# Fitting a minibinder to a Pseudomonas CdiA-CT protein

The surface in question is a helical stretch of the target, bordered by loops and a short length of strand, where hydrophobic side chains mingle with charged ones. It belongs to a CdiA-CT RNase A domain-containing protein from Pseudomonas, and the sequence may represent just one domain.

Target sequence: MVKPNGKLSSPTHPLEKHGSDASDGYLEDRVQNELINSKRTGSRIAFNDRAQVEDAIAKTFLIKVQDLNSWLASSPLAGMTKAFLADPGLGNSGRGFEVLTTGGQISKIVRPMPNVNLVLKSDGKRSYMIHTAHPEF

Starting minibinder, 64 residues: DEFADLVVKITKVLAMPGEEDRETRRRMLREIVRMARELERQGRLPPTLKELVARAEATVRRSQ

Predicted structure:
């Protein structure tokens, strides 16, 4: 039986992969599958809960509003992306699992992820959409 | 996405030059307030977003 995929948010929401709906079991399974199937180390992270997601994103926008306006004023082409990395002051924005070596053990991430990486995508009309967002160390 | 649309509109108001049309600012603020009320009914208006709305309101009031 296929394990149910944890719901990240709405099916069309750009935060689906890193949203707060992902279970710890889902994140751990993703790390394990990448290690086993692709021989790759890495991590899978998600925001802690939906309220924290939207709060963290709002705070990141507040911090980056001038940089965002400068980017939009440059008239970026449709589909171009730009990352806005900020510490919204929540202490820890996320949770997840990692494996550091291909022979190593999968472990729960215990060090804080204070940052949010907010990636926006231009609509070509001096506006944008949220492409993705995730917690970051 | 209703959340993303609201944040975009708020950030536009917060970054507008001081000489921007007052009626445009007021219209955008009315839209911001309407969208915020809908998100609040959904339980999706966190304290930081409430603070952003309040800043947009203050910016429009100060530009009159």
């Amino acid at each position: 039986m296929v394990k149910p995929n944890g719901k990240l948010s709405s099916p069309t929401h750009p935060l689906e992969k890193h949203g707060s709906d992902a279970s710890d079991g889902y994140l751990e399974d993703r790390v394990q599958n990448e290690l086993i199937n692709s021989k790759r180390t890495g991590s899978r992270i998600a925001f802690n809960d939906r309220a924290q997601v939207e709060d963290a994103i709002a705070k990141t926008f507040l911090i980056k509003v001038q940089d965002l306006n400068s980017w939009l004023a440059s008239s970026p082409l449709a589909g171009m992306t730009k990352a806005f990395l900020a510490d919204p002051g929540l202490g820890n924005s996320g949770r997840g699992f990692e494996v550091l070596t291909t022979g190593g053990q999968i472990s729960k991430i215990v060090r804080p992820m204070p940052n949010v990486n907010l990636v926006l995508k231009s609509d070509g009309k001096r506006s944008y959409m949220i492409h993705t967002a995730h917690p970051e160390f | 996405d209703e959340f993303a649309d609201l944040v975009v509109k708020i950030t536009k108001v917060l970054a507008m030059p001081g000489e921007e049309d007052r009626e445009t600012r007021r219209r955008m603020l009315r839209e911001i307030v309407r969208m915020a009320r809908e998100l609040e009914r959904q339980g999706r208006l966190p304290p930081t977003l409430k603070e952003l709305v309040a800043r947009a309101e203050a910016t429009v009031r100060r530009s009159q």

All structures and binding effects here are model predictions, not experimental findings. Each trial mutates the running best, initially the starting design, which has no reliably predicted position on the target.

## Trial 1: V8A

The predicted effect of V8A on binding is unfavorable. Alanine trims two methyl groups from this site in the binder's first helix, leaving less hydrophobic surface. Neither version docks convincingly, so no particular contact can be blamed.

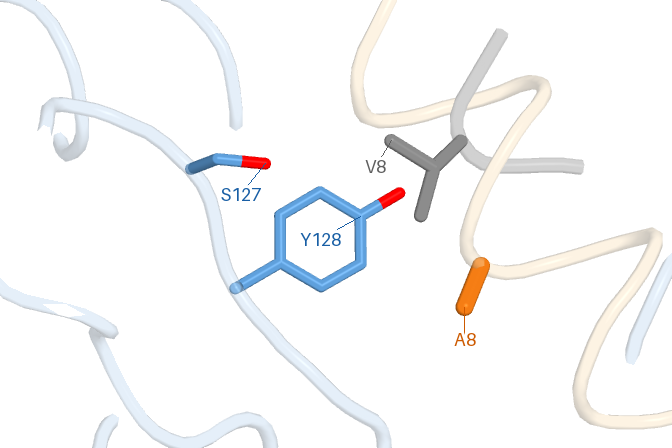
V8A near target S127 and Y128, with the old side chain gray, the new one orange and target residues blue. The close-ups each come from a single predicted structure, whose polar contacts are dashed; the text follows the consensus of the predictions, so the two can differ.

## Trial 2: T11W + L14W

Modelled binding under T11W + L14W is impaired. Two large rings arrive about a turn apart on the first helix. They may be too bulky, but the placement stays uncertain and their effects cannot be separated.

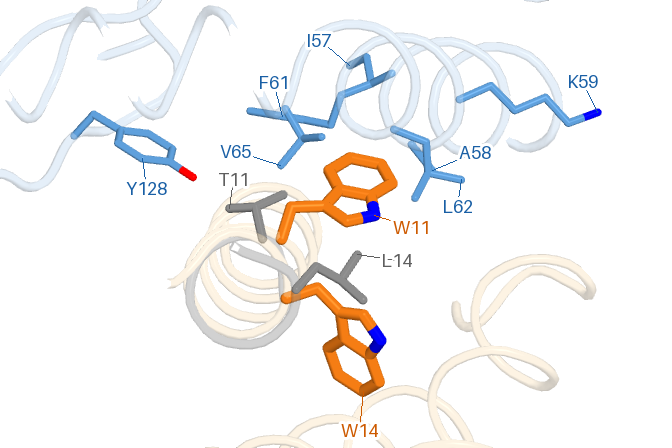
T11W + L14W with target residues including F61, L62, V65 and Y128.

## Trial 3: V8P

Versus the running best, V8P is predicted to bind worse. Proline lacks the backbone hydrogen that holds a helix together and may distort this one. Like alanine, it also gives up valine's branched shape.

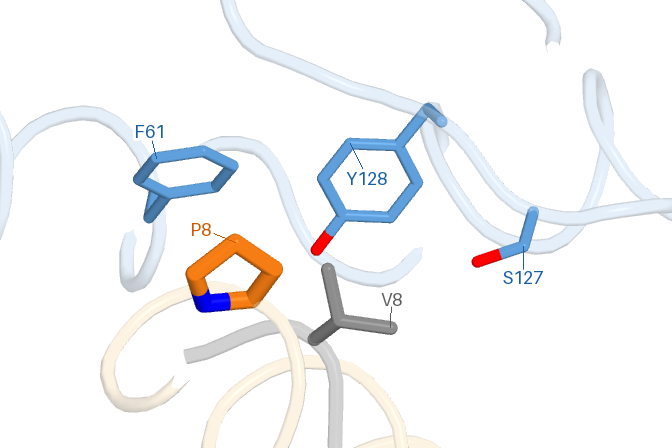
V8P beside target F61, S127 and Y128.

## Trial 4: V8E

V8E is expected to weaken binding. Glutamate puts a charge where valine was hydrophobic, and the binder still finds no clear position. Three quite different replacements have now lost, suggesting that valine itself is useful here.

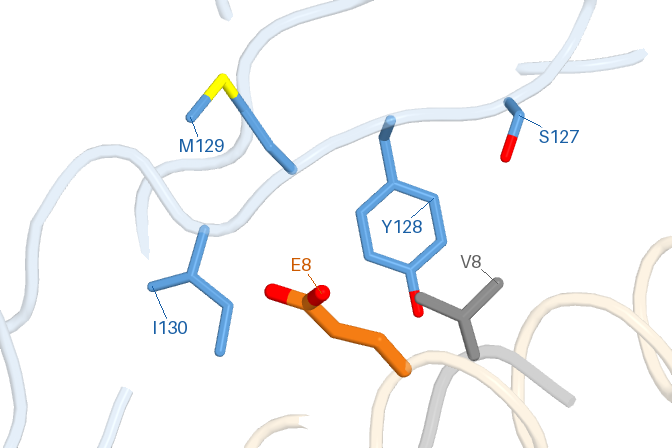
V8E alongside target S127, Y128, M129 and I130.

## Trial 5: F3H + V7L

The binder with F3H + V7L underperforms the running best in the prediction. Near the start of the first helix, one ring becomes more polar and a neighboring side chain lengthens. There are no dependable contacts to show which matters.

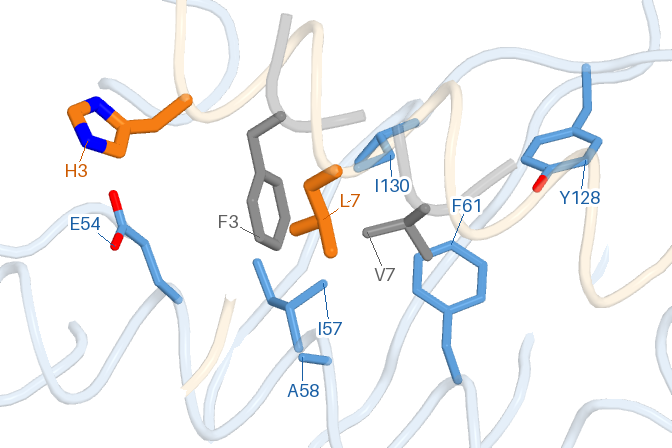
F3H + V7L with target residues including E54, I57, A58 and F61.

## Trial 6: A4Y

When A4Y is introduced, predicted binding is essentially unchanged. The first helix seems to tolerate a large ring here, but the docking remains unresolved and the mutation is not kept.

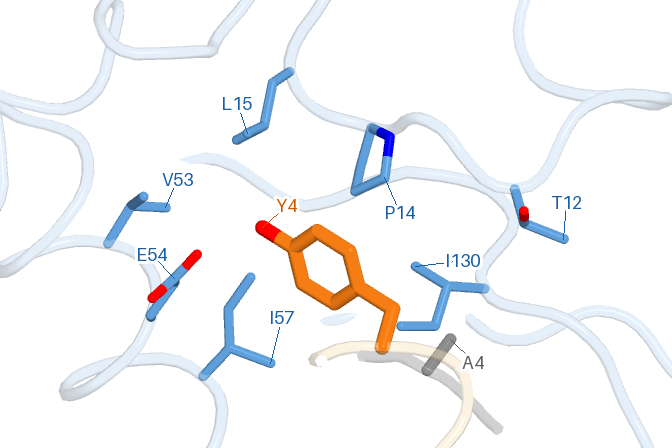
A4Y among target residues including T12, E54, I57 and I130.

## Trial 7: F3H

For F3H alone, the computed verdict is unfavorable. The histidine is therefore a setback even without V7L. Phenylalanine's larger, nonpolar ring may be what counts, though no trustworthy interface confirms it.

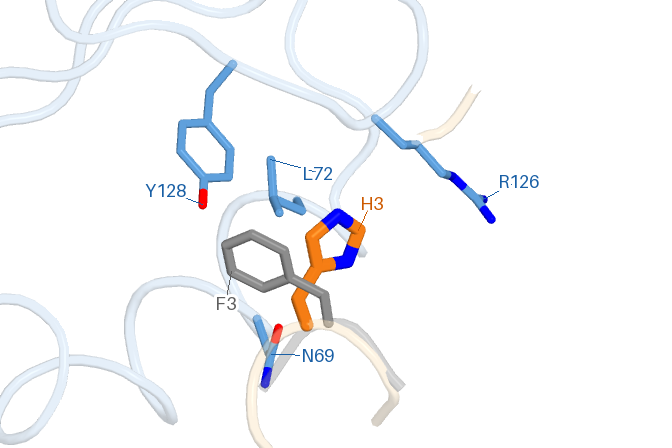
F3H near target N69, L72, R126 and Y128, with the old binder overlaid on the new pose.

## Trial 8: V7F + L14A

Predicted binding suffers under V7F + L14A. The first helix gains hydrophobic bulk at one site and loses it two turns later. With the binder still unsettled, either change could be responsible.

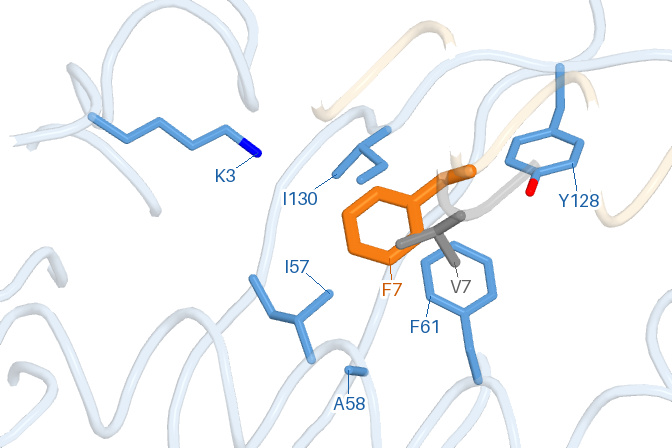
V7F with target residues including I57, A58, F61 and Y128.

## Trial 9: V7W

Compared with the running best, V7W binds worse in the model. Every enlargement of binder V7 has been part of a losing design, though only this one stands alone. Space may be limited, but the docking is too uncertain to tell.

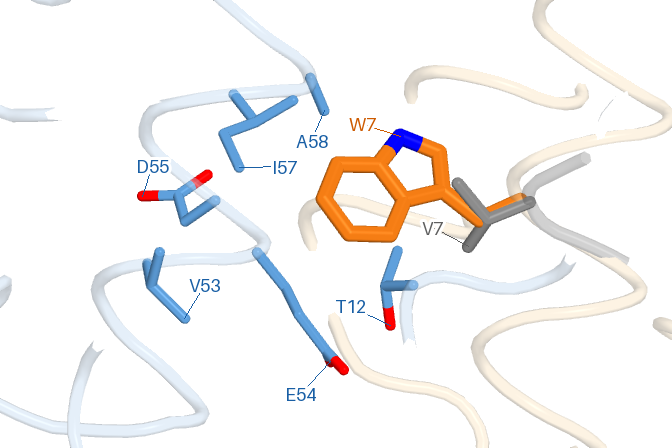
V7W near target V53, E54, I57 and A58, with the old binder superimposed on the new pose.

## Trial 10: T11D

What T11D does to predicted binding is weaken it. Aspartate replaces threonine's methyl and hydroxyl with a charge and favors helices poorly. No firm contacts emerge, but this result and the earlier tryptophan pair are consistent with a preference for something small and neutral.

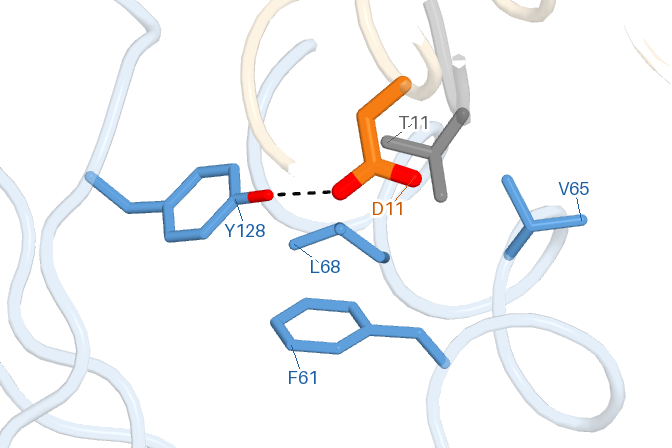
T11D beside target F61, V65, L68 and Y128.

## Trial 11: T48W

The binder with T48W is predicted to fall short of the running best. This site lies early in the binder's third helix, where tryptophan may demand too much room. Neither version has a settled interface against which to check that.

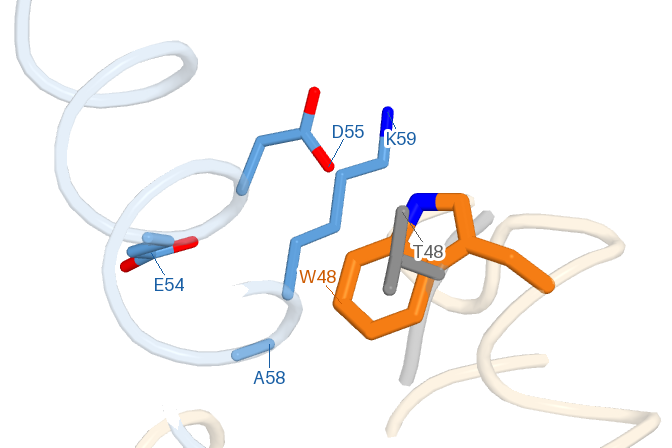
T48W with target E54, D55, A58 and K59.

## Trial 12: L49Q

Introducing L49Q weakens modelled binding. A polar amide replaces a hydrophobic side chain in the third helix and could loosen the binder's own packing. The location on the target remains unclear.

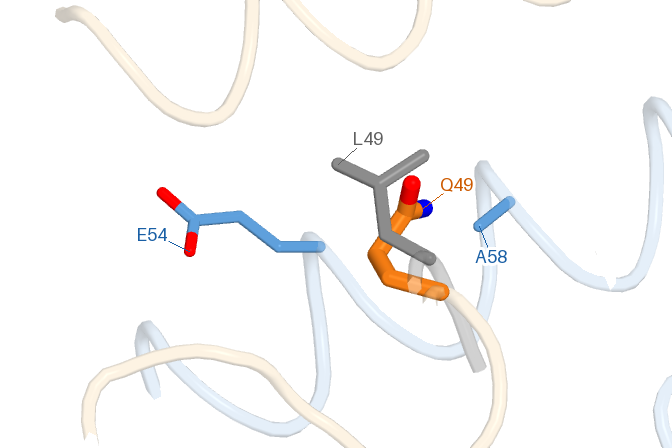
L49Q near target E54 and A58.

## Trial 13: F3N + A15Y

The prediction for F3N + A15Y is unfavorable. The first helix loses a ring near its start and gains one farther along, without docking securely. The result echoes F3H, another polar replacement, but A15Y could also contribute.

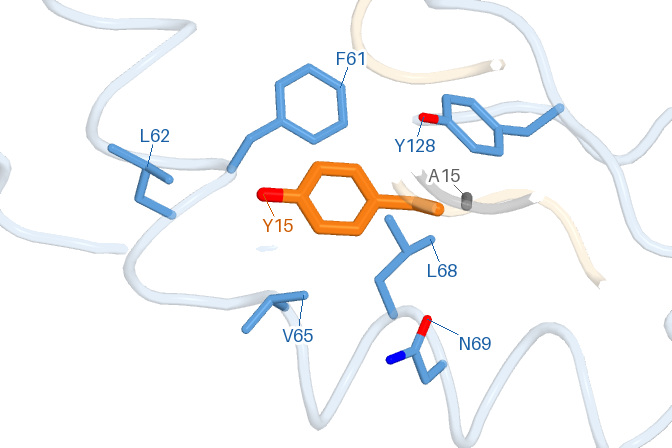
A15Y near target V65, L68, N69 and Y128, with the old binder laid over the new pose.

## Trial 14: M16F

Predicted binding under M16F is improved, and this design becomes the running best. With methionine, the binder had no reliable placement. Now there is one, with F16, late in the first helix, resting against target L72, A73 and R126.

A rigid aromatic ring can cover leucine and alanine while lying along an arginine side chain. It plausibly anchors this end of the helix better than flexible methionine does.

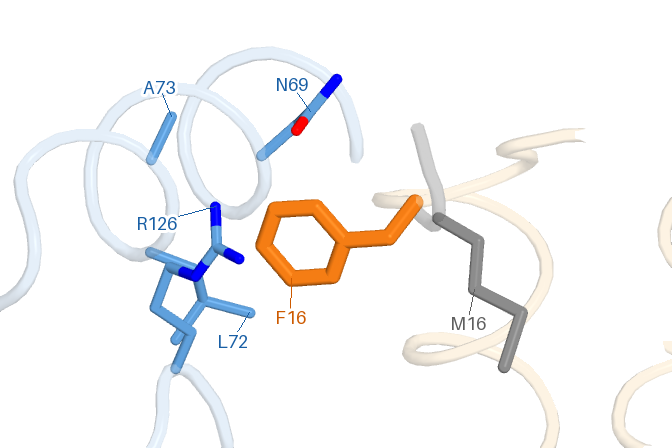
M16F with target N69, L72, A73 and R126, with the old binder overlaid on the new pose.

## Trial 15: P17V

Versus the running best, P17V is predicted to bind far better, and it is carried forward alongside M16F. Neither proline nor valine makes a lasting contact with the target. Elsewhere, binder T11 actually loses its packing against target F61, and binder L14 its packing against target V65.

The contacts do not explain the gain. One possibility is that removing proline lets the first helix run more regularly just past F16, steadying that ring.

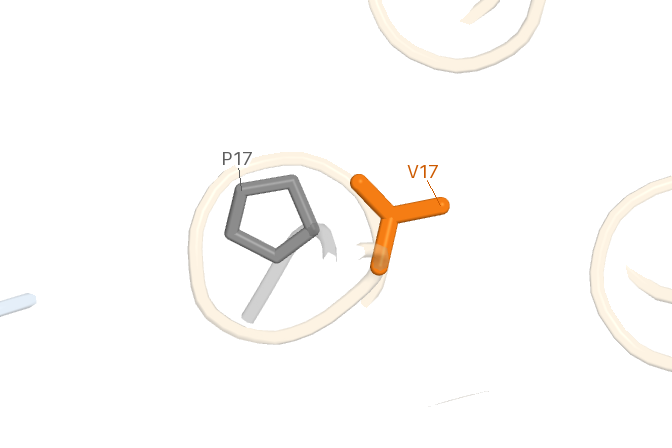
P17V, with no target residue close enough to be drawn.

## Trial 16: V8A + T48G

V8A + T48G is expected to weaken binding severely, so the pair is dropped. In the running best, binder V8 leans on target Y128, and binder T48 sits against target A58 and K59. With both side chains cut back, the model can no longer place the binder with confidence.

Alanine may be too short to reach the tyrosine, and its loss in trial 1 makes it a suspect. This pair alone cannot apportion the damage.

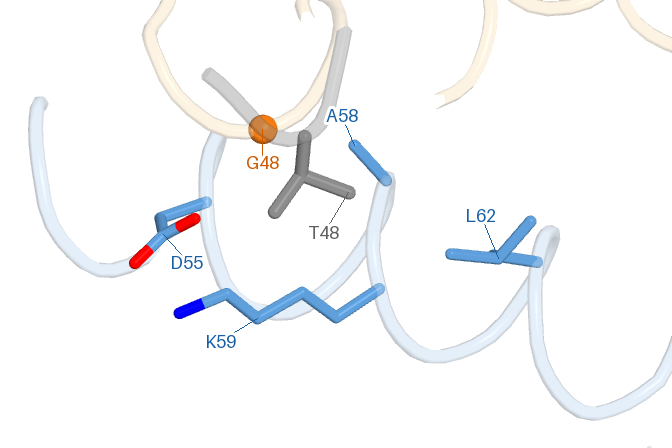
T48G near target D55, A58, K59 and L62.

## Trial 17: T48G + T59A

The binder with T48G + T59A is predicted to outbind the running best, and both mutations are kept. Position 48 trades its packing against target A58 and K59 for a backbone hydrogen bond to target D55. Binder T11 regains target F61, binder L14 regains target V65, and binder P46 now meets target E54.

Glycine may let the backbone approach more closely, which would also fit the poor showing of T48W. Position 59, farther along the third helix, has no consistent target contact before or after, though alanine may stabilize that helix. Neither mutation can take sole credit. Still, glycine is tolerated here, which points further toward V8A as the problem in trial 16.

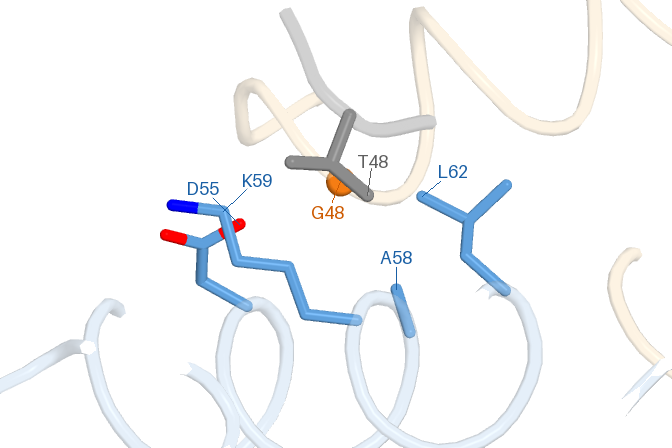
T48G alongside target D55, A58, K59 and L62.

## What this target wants

The best design overall carries M16F + P17V + T48G + T59A. It is predicted to bind far better than the start, with a confidently modelled interface.

Final sequence: DEFADLVVKITKVLAFVGEEDRETRRRMLREIVRMARELERQGRLPPGLKELVARAEAAVRRSQ

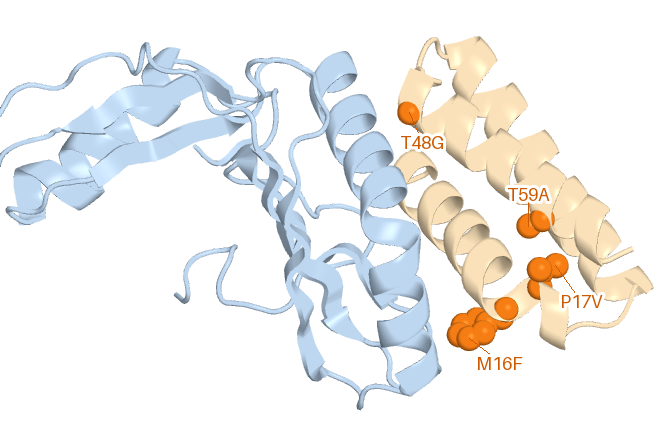
The final complex, with the target pale blue, the binder pale orange and side chains that differ from the start as orange spheres.

The predictions favor a largely hydrophobic first helix with an aromatic ring toward each end. Binder F3 covers target E54, I57 and A58, while binder F16 covers target L72, A73 and R126. Between them, binder V7, V8, L14 and A15 meet target F61, Y128, V65 and N69, respectively. Binder T11 supplies both kinds of chemistry, nestling against target F61, L68 and Y128 and hydrogen bonding to that tyrosine.

On the third helix, the favored arrangement has a minimal residue at 48, its backbone bonded to target D55. Binder L52 fits against target A58, F61 and L62, with binder E51 and R55 also touching that leucine. Salt bridges join binder E19 to target R126 and binder R44 to target E54. Like charges remain close, binder D1 to target E54 and binder R44 to target R50, and no trial tests those positions.

The predictions argue against polar replacements at binder positions 3 and 49, giving up valine at 8, a charge at 11, and tryptophan at 7 or 48. They also strongly favor valine over proline at 17, even though that position makes no steady contact with the target.